Q: The target is a DUF4288 domain-containing protein from Halobacteria.

Target sequence: MGHRALVAYRRADRLFDLRYSHWGGQNLSLAAEISAESPLANGAIGADVLGDSIARERILPDFLDPCVHEMLYFVVPDREYAVTAYRVCWLEWGDGRDQGRGAIVETAVDDDRDVRTWFLATKTTLADVVEMGALSRRAAQAYLESRICENDGIVYTYGDPLETDSEYTPRPDSWLEDDSQRCGRNDENR

Starting minibinder: GVDPELAIHLDVILDLAEKDGSPEGIRMFIRMFERKLDASDDPDNRRALRRTIRELREILRRRQ

Structure prediction before any mutation:
């Protein structure tokens, strides 16, 4: 087992090299351990690059699996290894899936526990409501996504839609408020 | 104070009831919270539950 995290290092050309931490998803301690003196946090981050020169907009849909990763870290080496941390949220109920809905919520040491508590309690409440028959699963998912966006979260579709000719279409626009209220639509370059 | 997880649970249910709660769904919520009230010993949690049940009954009245 582990508390897995995806760590995205920004290159000078603004593309990203993606690495993995087996334990970096438990809390934000990894963010404090990354520095110019220890770029891989003394081995807490694996040296192997899972994807090199990845465009920002492909990180979430292609590499961030909310059934697997608990945290996403962006690291900017040319800004003294500045780190931004995101709590990863799985927006489905039931078994893990090849494709589905996830979200990221920016978090810091002083609020990550509250973000996690809010998300888990909300998701558990919605699971009960669906099981009671008071709300469909589809409506519960739409509600959860709306609450994430109200809190400046970013909702995304995970899986590999880039290599498919299939008719799969992410559903954020059919269930969420207009684009002006979504914190980051499909803008994964941040 | 009120248990943080309970507070979130109450908030979500009230929000759902206000936005698009059917009378049947709201009655389900009221029964669920009446059971939680019966099982709760904490005075702050009990007060929050009673307030929420009252609010749900008011929403139900407006929808009938």
């Amino acid at each position: 087992m582990g508390h897995r995290a995806l760590v995205a290092y920004r290159r000078a050309d603004r593309l990203f090299d993606l690495r993995y931490s087996h334990w970096g998803g438990q809390n934000l301690s990894l963010a404090a351990e990354i520095s110019a003196e220890s770029p891989l946090a003394n081995g807490a981050i694996g040296a192997d690059v899972l994807g090199d020169s990845i465009a920002r907009e492909r990180i979430l849909p292609d590499f961030l699996d909310p059934c697997v990763h608990e945290m996403l870290y962006f690291v900017v080496p040319d800004r003294e290894y500045a780190v931004t941390a995101y709590r990863v949220c799985w927006l489905e109920w039931g078994d893990g899936r090849d494709q589905g809905r996830g979200a990221i919520v920016e978090t810091a040491v002083d609020d990550d526990r509250d973000v996690r508590t809010w998300f888990l309690a909300t998701k558990t409440t919605l699971a009960d409501v669906v099981e009671m028959g008071a709300l469909s699963r589809r409506a519960a998912q739409a509600y959860l996504e709306s609450r994430i966006c109200e809190n400046d979260g970013i909702v995304y579709t995970y899986g590999d839609p880039l290599e498919t000719d299939s008719e799969y279409t992410p559903r954020p626009d059919s269930w969420l408020e207009d684009d002006s209220q979504r914190c980051g639509r499909n803008d994964e370059n941040r | 104070g009120v248990d943080p997880e309970l507070a979130i649970h109450l908030d979500v249910i009230l929000d759902l009831a206000e936005k698009d709660g059917s009378p049947e769904g709201i009655r389900m919520f009221i029964r669920m919270f009446e059971r939680k009230l019966d099982a709760s010993d904490d005075p702050d949690n009990r007060r929050a539950l009673r307030r929420t049940i009252r609010e749900l009954r008011e929403i139900l009245r407006r929808r009938q």

Every structure and effect on binding here is a computed estimate, not a measurement.

Do I8F and I13H together make this a weaker binder?

A: Yes, it is predicted to be far weaker. In the binder's first helix, Ile8 lies against the target's Thr117, Trp118 and Ala121, and Ile13 against its Thr125. With the swaps, the binder has no reliable placement. A rigid ring at 8 may fit poorly, or a polar histidine may be a poor substitute at 13. The starting design remains the parent sequence.

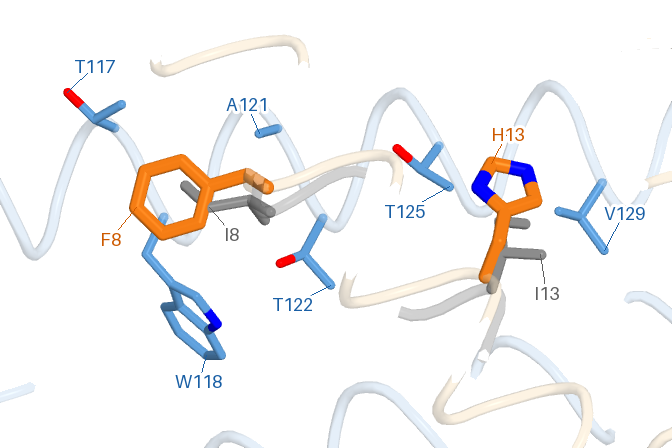
I8F and I13H near target Thr117, Trp118, Ala121 and Thr125, with old side chains gray, new ones orange and target residues blue. Dashes in these pictures mark polar contacts in a single prediction; the text counts only contacts that most of the models share.

Q: Say whether D15W, L16W and M32I raise binding.

A: They don't; they lower predicted binding sharply. Binder Asp15 hydrogen-bonds to target Tyr143 and forms a salt bridge with Arg147. Binder Leu16 touches target Val129 and Tyr143, while binder Met32 meets target Met132. The variant's position is uncertain, but two adjacent tryptophans remove a charge and add much bulk, either of which could hurt.

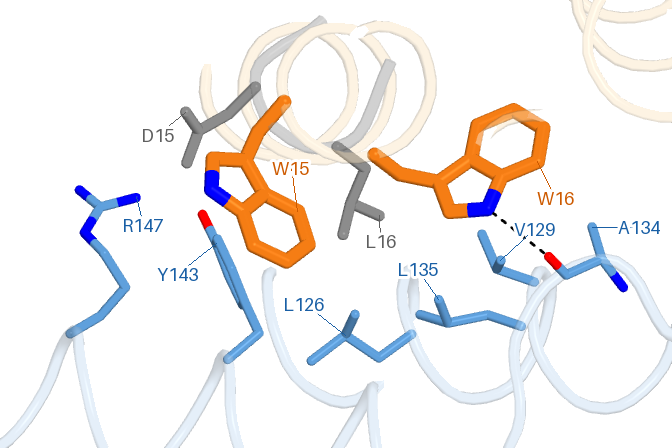
L16W and D15W beside target Val129, Leu135, Tyr143 and Arg147.

Q: How would binding shift if the binder took on K19L and M28I?

A: It would likely weaken a great deal. Binder Lys19 only grazes target Tyr143 and Glu150, whereas leucine settles against Tyr143, and binder Leu16 gains target Leu135. But in the second helix, Met28 spans target Met132 and Ala134, and the shorter, branched isoleucine reaches only Met132. Binder Asp11 also loses its salt bridge to target Arg147. These losses may outweigh the gains.

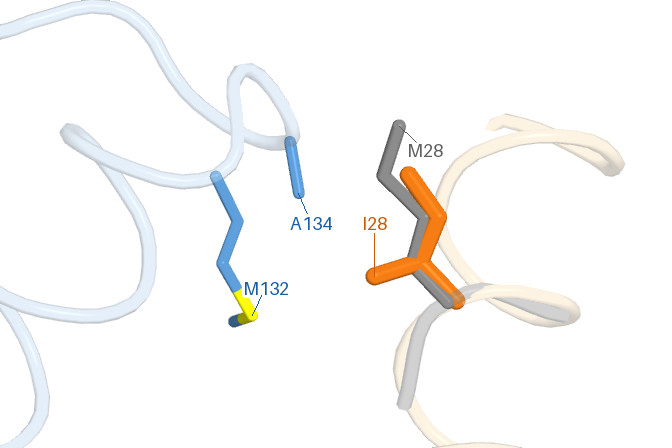
M28I beside target Met132 and Ala134.

Q: I13R with F29H: keep or toss, binding-wise?

A: Toss; modelled binding is far worse. Binder Ile13 rests on target Thr125, and Phe29, in the binder's second helix, covers target Val129, Met132 and Ala134. No dependable arrangement emerges for the variant. A charged arginine and a polar histidine plausibly suit this largely nonpolar surface badly.

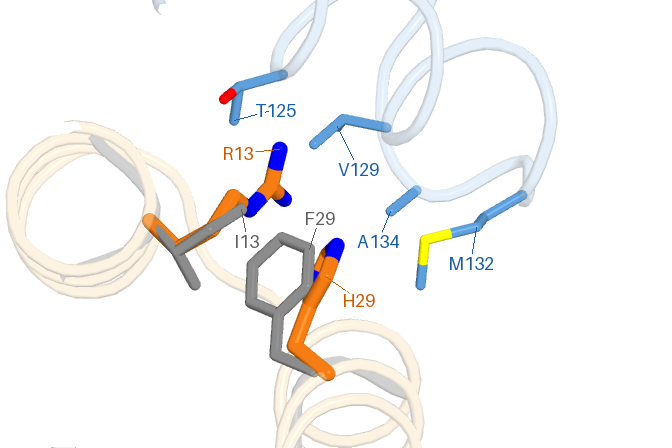
I13R and F29H, overlaid on the parent's pose, with target Thr125, Val129, Met132 and Ala134.

Q: With F29Y and D38A, is binding tightened or loosened?

A: Tightened, going by the prediction, so this becomes the parent sequence. Binder Tyr29 keeps the ring contacts with target Val129, Met132 and Ala134, and binder Leu16 picks up target Leu135. Position 38, also in the second helix, has no lasting target contact as either residue. The new hydroxyl shows no hydrogen bond to the target, so the contacts don't reveal which swap helps.

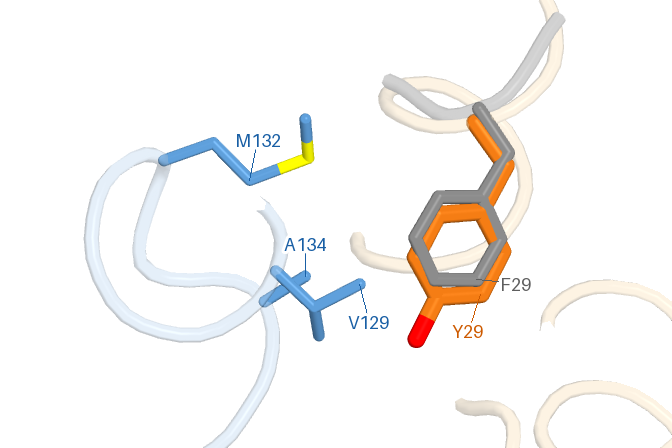
F29Y beside target Val129, Met132 and Ala134.

Q: Do E5M and L16T make the new parent sequence a weaker binder?

A: Yes, a much weaker one is expected. Binder Glu5 only brushes target Thr117 and Ala121, but binder Leu16 nestles among target Leu126, Val129, Leu135 and Tyr143. The variant cannot be placed with confidence. Threonine is shorter and more polar than leucine and may leave that hydrophobic cluster unfilled, though E5M could contribute.

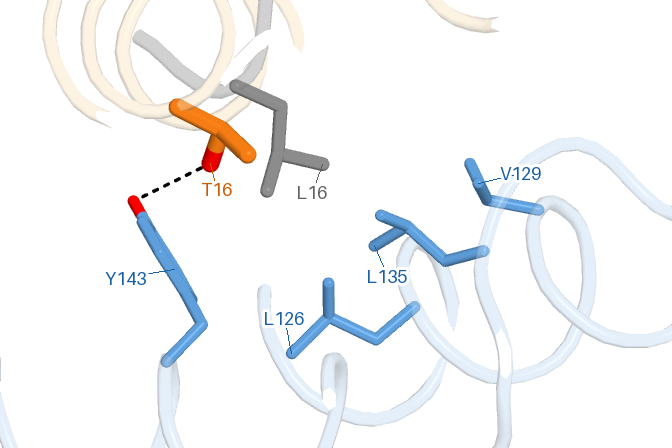
L16T among target Leu126, Val129, Leu135 and Tyr143.

Q: Say whether E5L, H9W and I13L raise binding.

A: They don't; computed binding falls steeply. In the first helix, replacing His9 with tryptophan keeps contact with target Thr125 but gives up a hydrogen bond to it. Binder Leu13 still touches that threonine, and Leu5 is as marginal as the glutamate. Binder Leu16 loses target Val129, which suggests that the larger ring or the reshaped residue 13 nudges the helix.

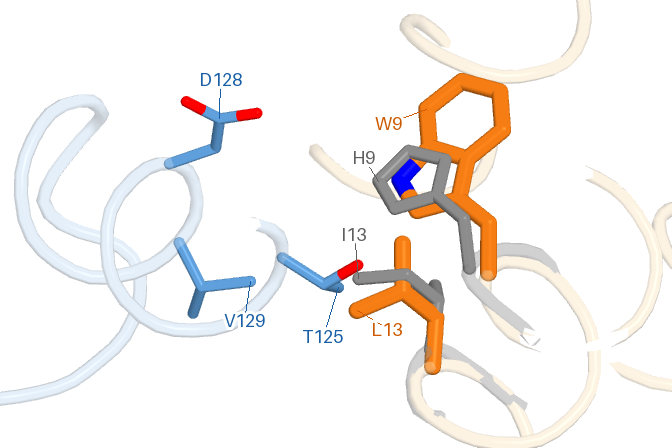
H9W and I13L near target Thr125, Asp128 and Val129.

Q: How would binding shift with H9A and K19L?

A: It would probably strengthen, and both swaps enter the parent sequence. Binder Ala9 touches target Thr125 without histidine's hydrogen bond. At binder position 19, a salt bridge that lysine now makes to target Glu150 gives way to leucine lying against Tyr143. Binder Glu5 also gains target Ala121. A small residue at 9 may let the helix sit more snugly. K19L also appears in the unfavorable third step, so its partner swap or the surrounding sequence seems to matter.

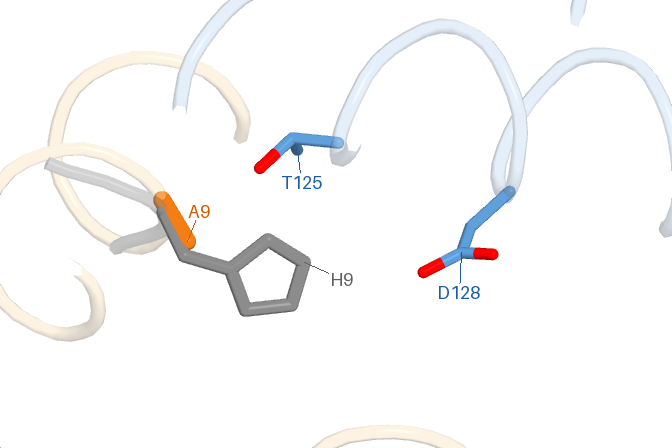
H9A near target Thr125 and Asp128.

Q: D20S, M32Y and D41T: keep or toss?

A: Keep; predicted binding improves, and all three join the parent sequence. Binder Met32 touches only target Met132, whereas tyrosine also reaches target Asp128 and hydrogen-bonds to it. In the binder's loops, Ser20 just skims target Leu135, and position 41 still has no steady contact. The first helix gains too: Ile8, Val12 and Ile13 add target Thr122, Leu126 and Val129, respectively. A ring tipped with a hydroxyl suits a methionine beside a carboxylate, though this step doesn't isolate M32Y.

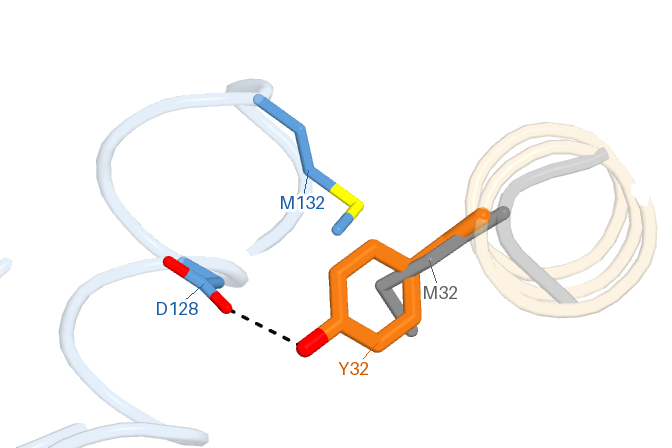
M32Y beside target Asp128 and Met132.

Q: With A9Y and D15V, is binding tightened or loosened?

A: Greatly loosened, by the look of the prediction. The parent sequence sets Ala9 against target Thr125 and Asp15 against target Tyr143 and Arg147, but the variant finds no trustworthy pose. Valine can make neither aspartate's hydrogen bond nor its salt bridge, and tyrosine may crowd position 9, as tryptophan perhaps does.

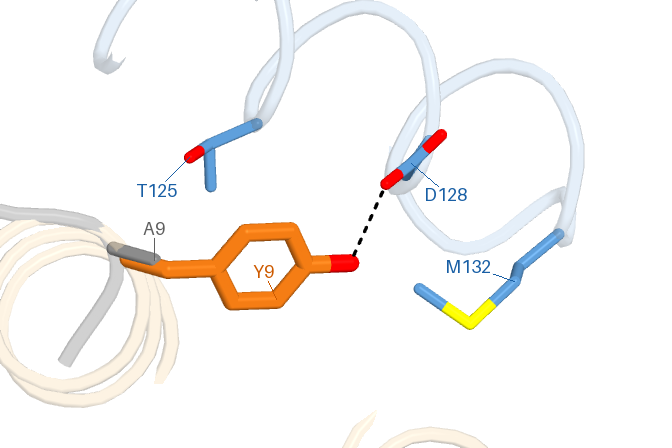
A9Y near target Thr125, Asp128 and Met132.

Q: Do L16F and Y32F make this a weaker binder?

A: Yes, far weaker as modelled. Binder Phe16 keeps target Leu135 and Tyr143 but trades Val129 for Leu126. Binder Phe32, lacking the hydroxyl, keeps target Met132 but loses Asp128 entirely. Binder Glu5 and Met28 also slip off target Thr117 and Gly133, respectively. The missing hydrogen bond, an awkward ring at 16, or both could be responsible.

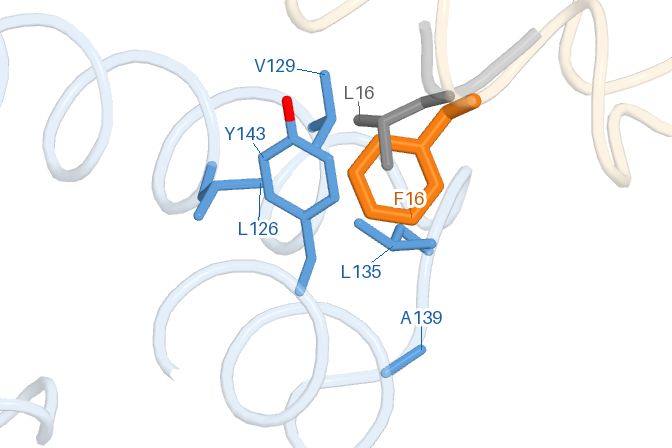
L16F among target Leu126, Val129, Leu135 and Tyr143.

Q: Say whether I8Q and D15M raise binding.

A: They don't; they are predicted to lower it. Binder Gln8 keeps target Trp118 and Ala121 and hydrogen-bonds to Thr122, but loses Thr117. Binder Met15 lies along target Tyr143 and Arg147 without aspartate's hydrogen bond or salt bridge. Binder Val12 loses target Leu126, and binder Leu19 loses target Tyr143. The new hydrogen bond apparently cannot repay all that.

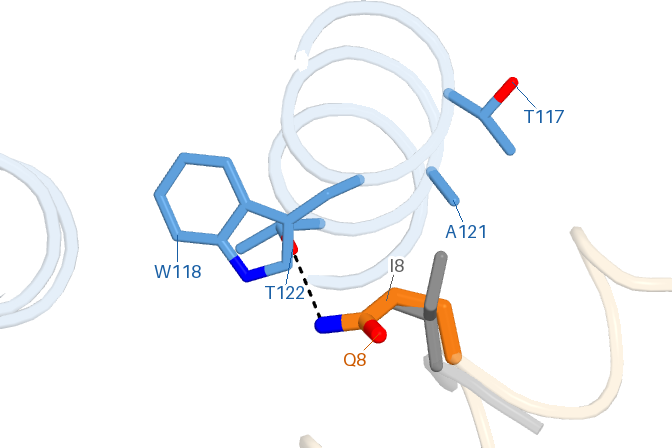
I8Q beside target Thr117, Trp118, Ala121 and Thr122.

Q: How would binding shift if the binder took on I8V and M28Y?

A: It would likely weaken. Binder Val8, one carbon smaller than isoleucine, holds target Trp118 and Ala121 but misses Thr117 and Thr122. Binder Tyr28 keeps target Met132 and Ala134 but drops Gly133. Binder Glu5 and Val12 lose target Thr117 and Leu126, respectively. Isoleucine's reach and methionine's flexibility may simply follow this surface better.

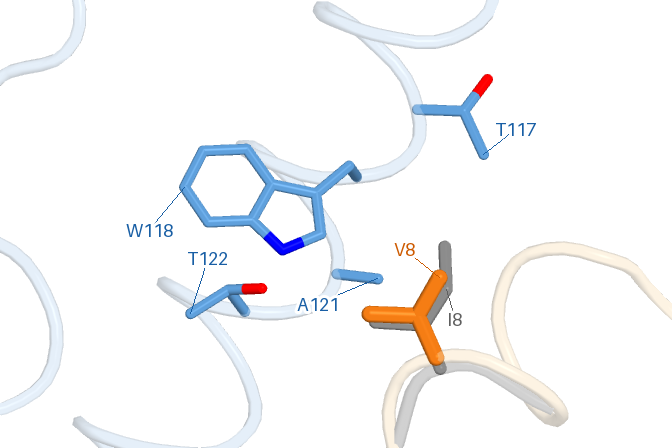
I8V beside target Thr117, Trp118, Ala121 and Thr122.

Q: I13E with D15Y: keep or toss?

A: Toss; expected binding worsens greatly. Binder Ile13 covers target Thr125 and Val129, and binder Asp15 pairs with target Tyr143 and Arg147. How the variant would sit is unclear. Glutamate would bring a charge to a mostly nonpolar spot, while tyrosine removes one that complements the arginine, so both are plausible causes.

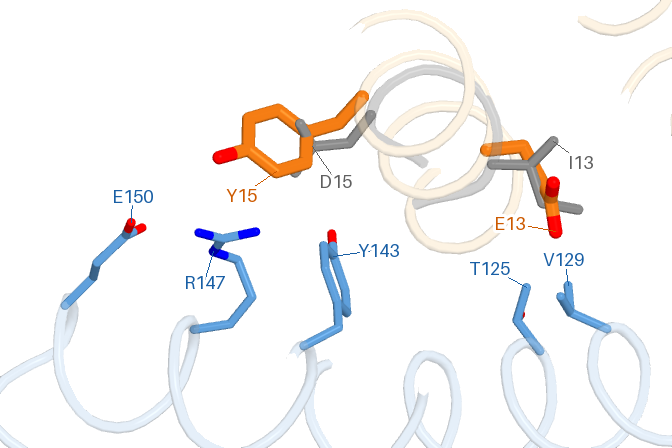
D15Y and I13E, overlaid on the parent's pose, with target Thr125, Val129, Tyr143 and Arg147.

Q: With G25I, L49T and E58R, is binding tightened or loosened?

A: Seemingly neither; the prediction is about the same, and the parent sequence stays. In the binder's second helix, Ile25 rests on target Ala134, which glycine hardly reaches. However, binder Met28 loses target Met132 and Gly133, and binder Val12 loses target Leu126, perhaps cancelling the gain. Positions 49 and 58, in the third helix, make no steady target contact before or after.

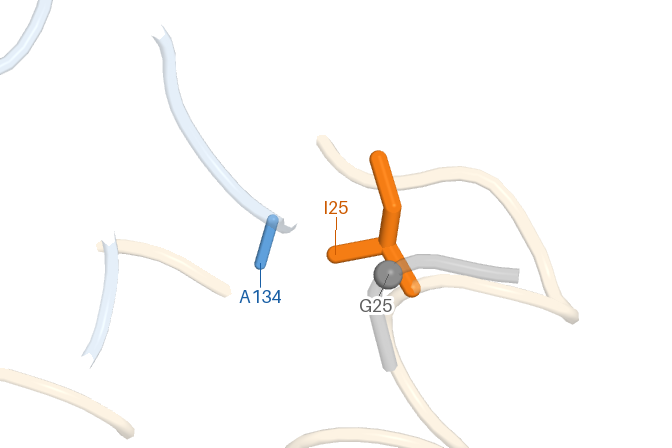
G25I beside target Ala134.

Q: Which design comes out best overall?

A: The one carrying H9A, K19L, D20S, F29Y, M32Y, D38A and D41T. It is predicted to bind far better than the start, with a confidently modelled interface.

Final sequence: GVDPELAIALDVILDLAELSGSPEGIRMYIRYFERKLAASTDPDNRRALRRTIRELREILRRRQ

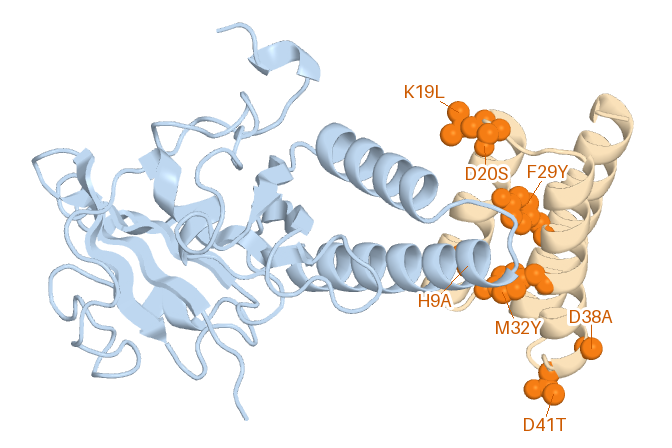
The final complex, with the target pale blue, the binder pale orange and side chains that differ from the start as orange spheres.

Q: What does this target want from a binder?

A: The predictions favor a closely fitted, mostly hydrophobic face on two helices, though swaps always come in groups, so each position's preference is an inference.

On the first helix, they favor Ile8 against target Trp118 and its neighbors, a small Ala9 at target Thr125, and aliphatic Val12, Ile13, Leu16 and Leu19 across the target surface formed by Thr125, Leu126, Val129, Leu135 and Tyr143. Binder Asp15 supplies a carboxylate for target Tyr143 and Arg147, and every variant replacing it fares worse.

On the second helix, they favor flexible Met28 and aromatic Tyr29 over target Met132 and Ala134, with binder Tyr32 hydrogen-bonding to target Asp128.

They argue against large rings at binder positions 8, 9 and 16, smaller or polar residues at 8 and 16, polar or charged ones at 13, histidine at 29, and isoleucine or tyrosine at 28.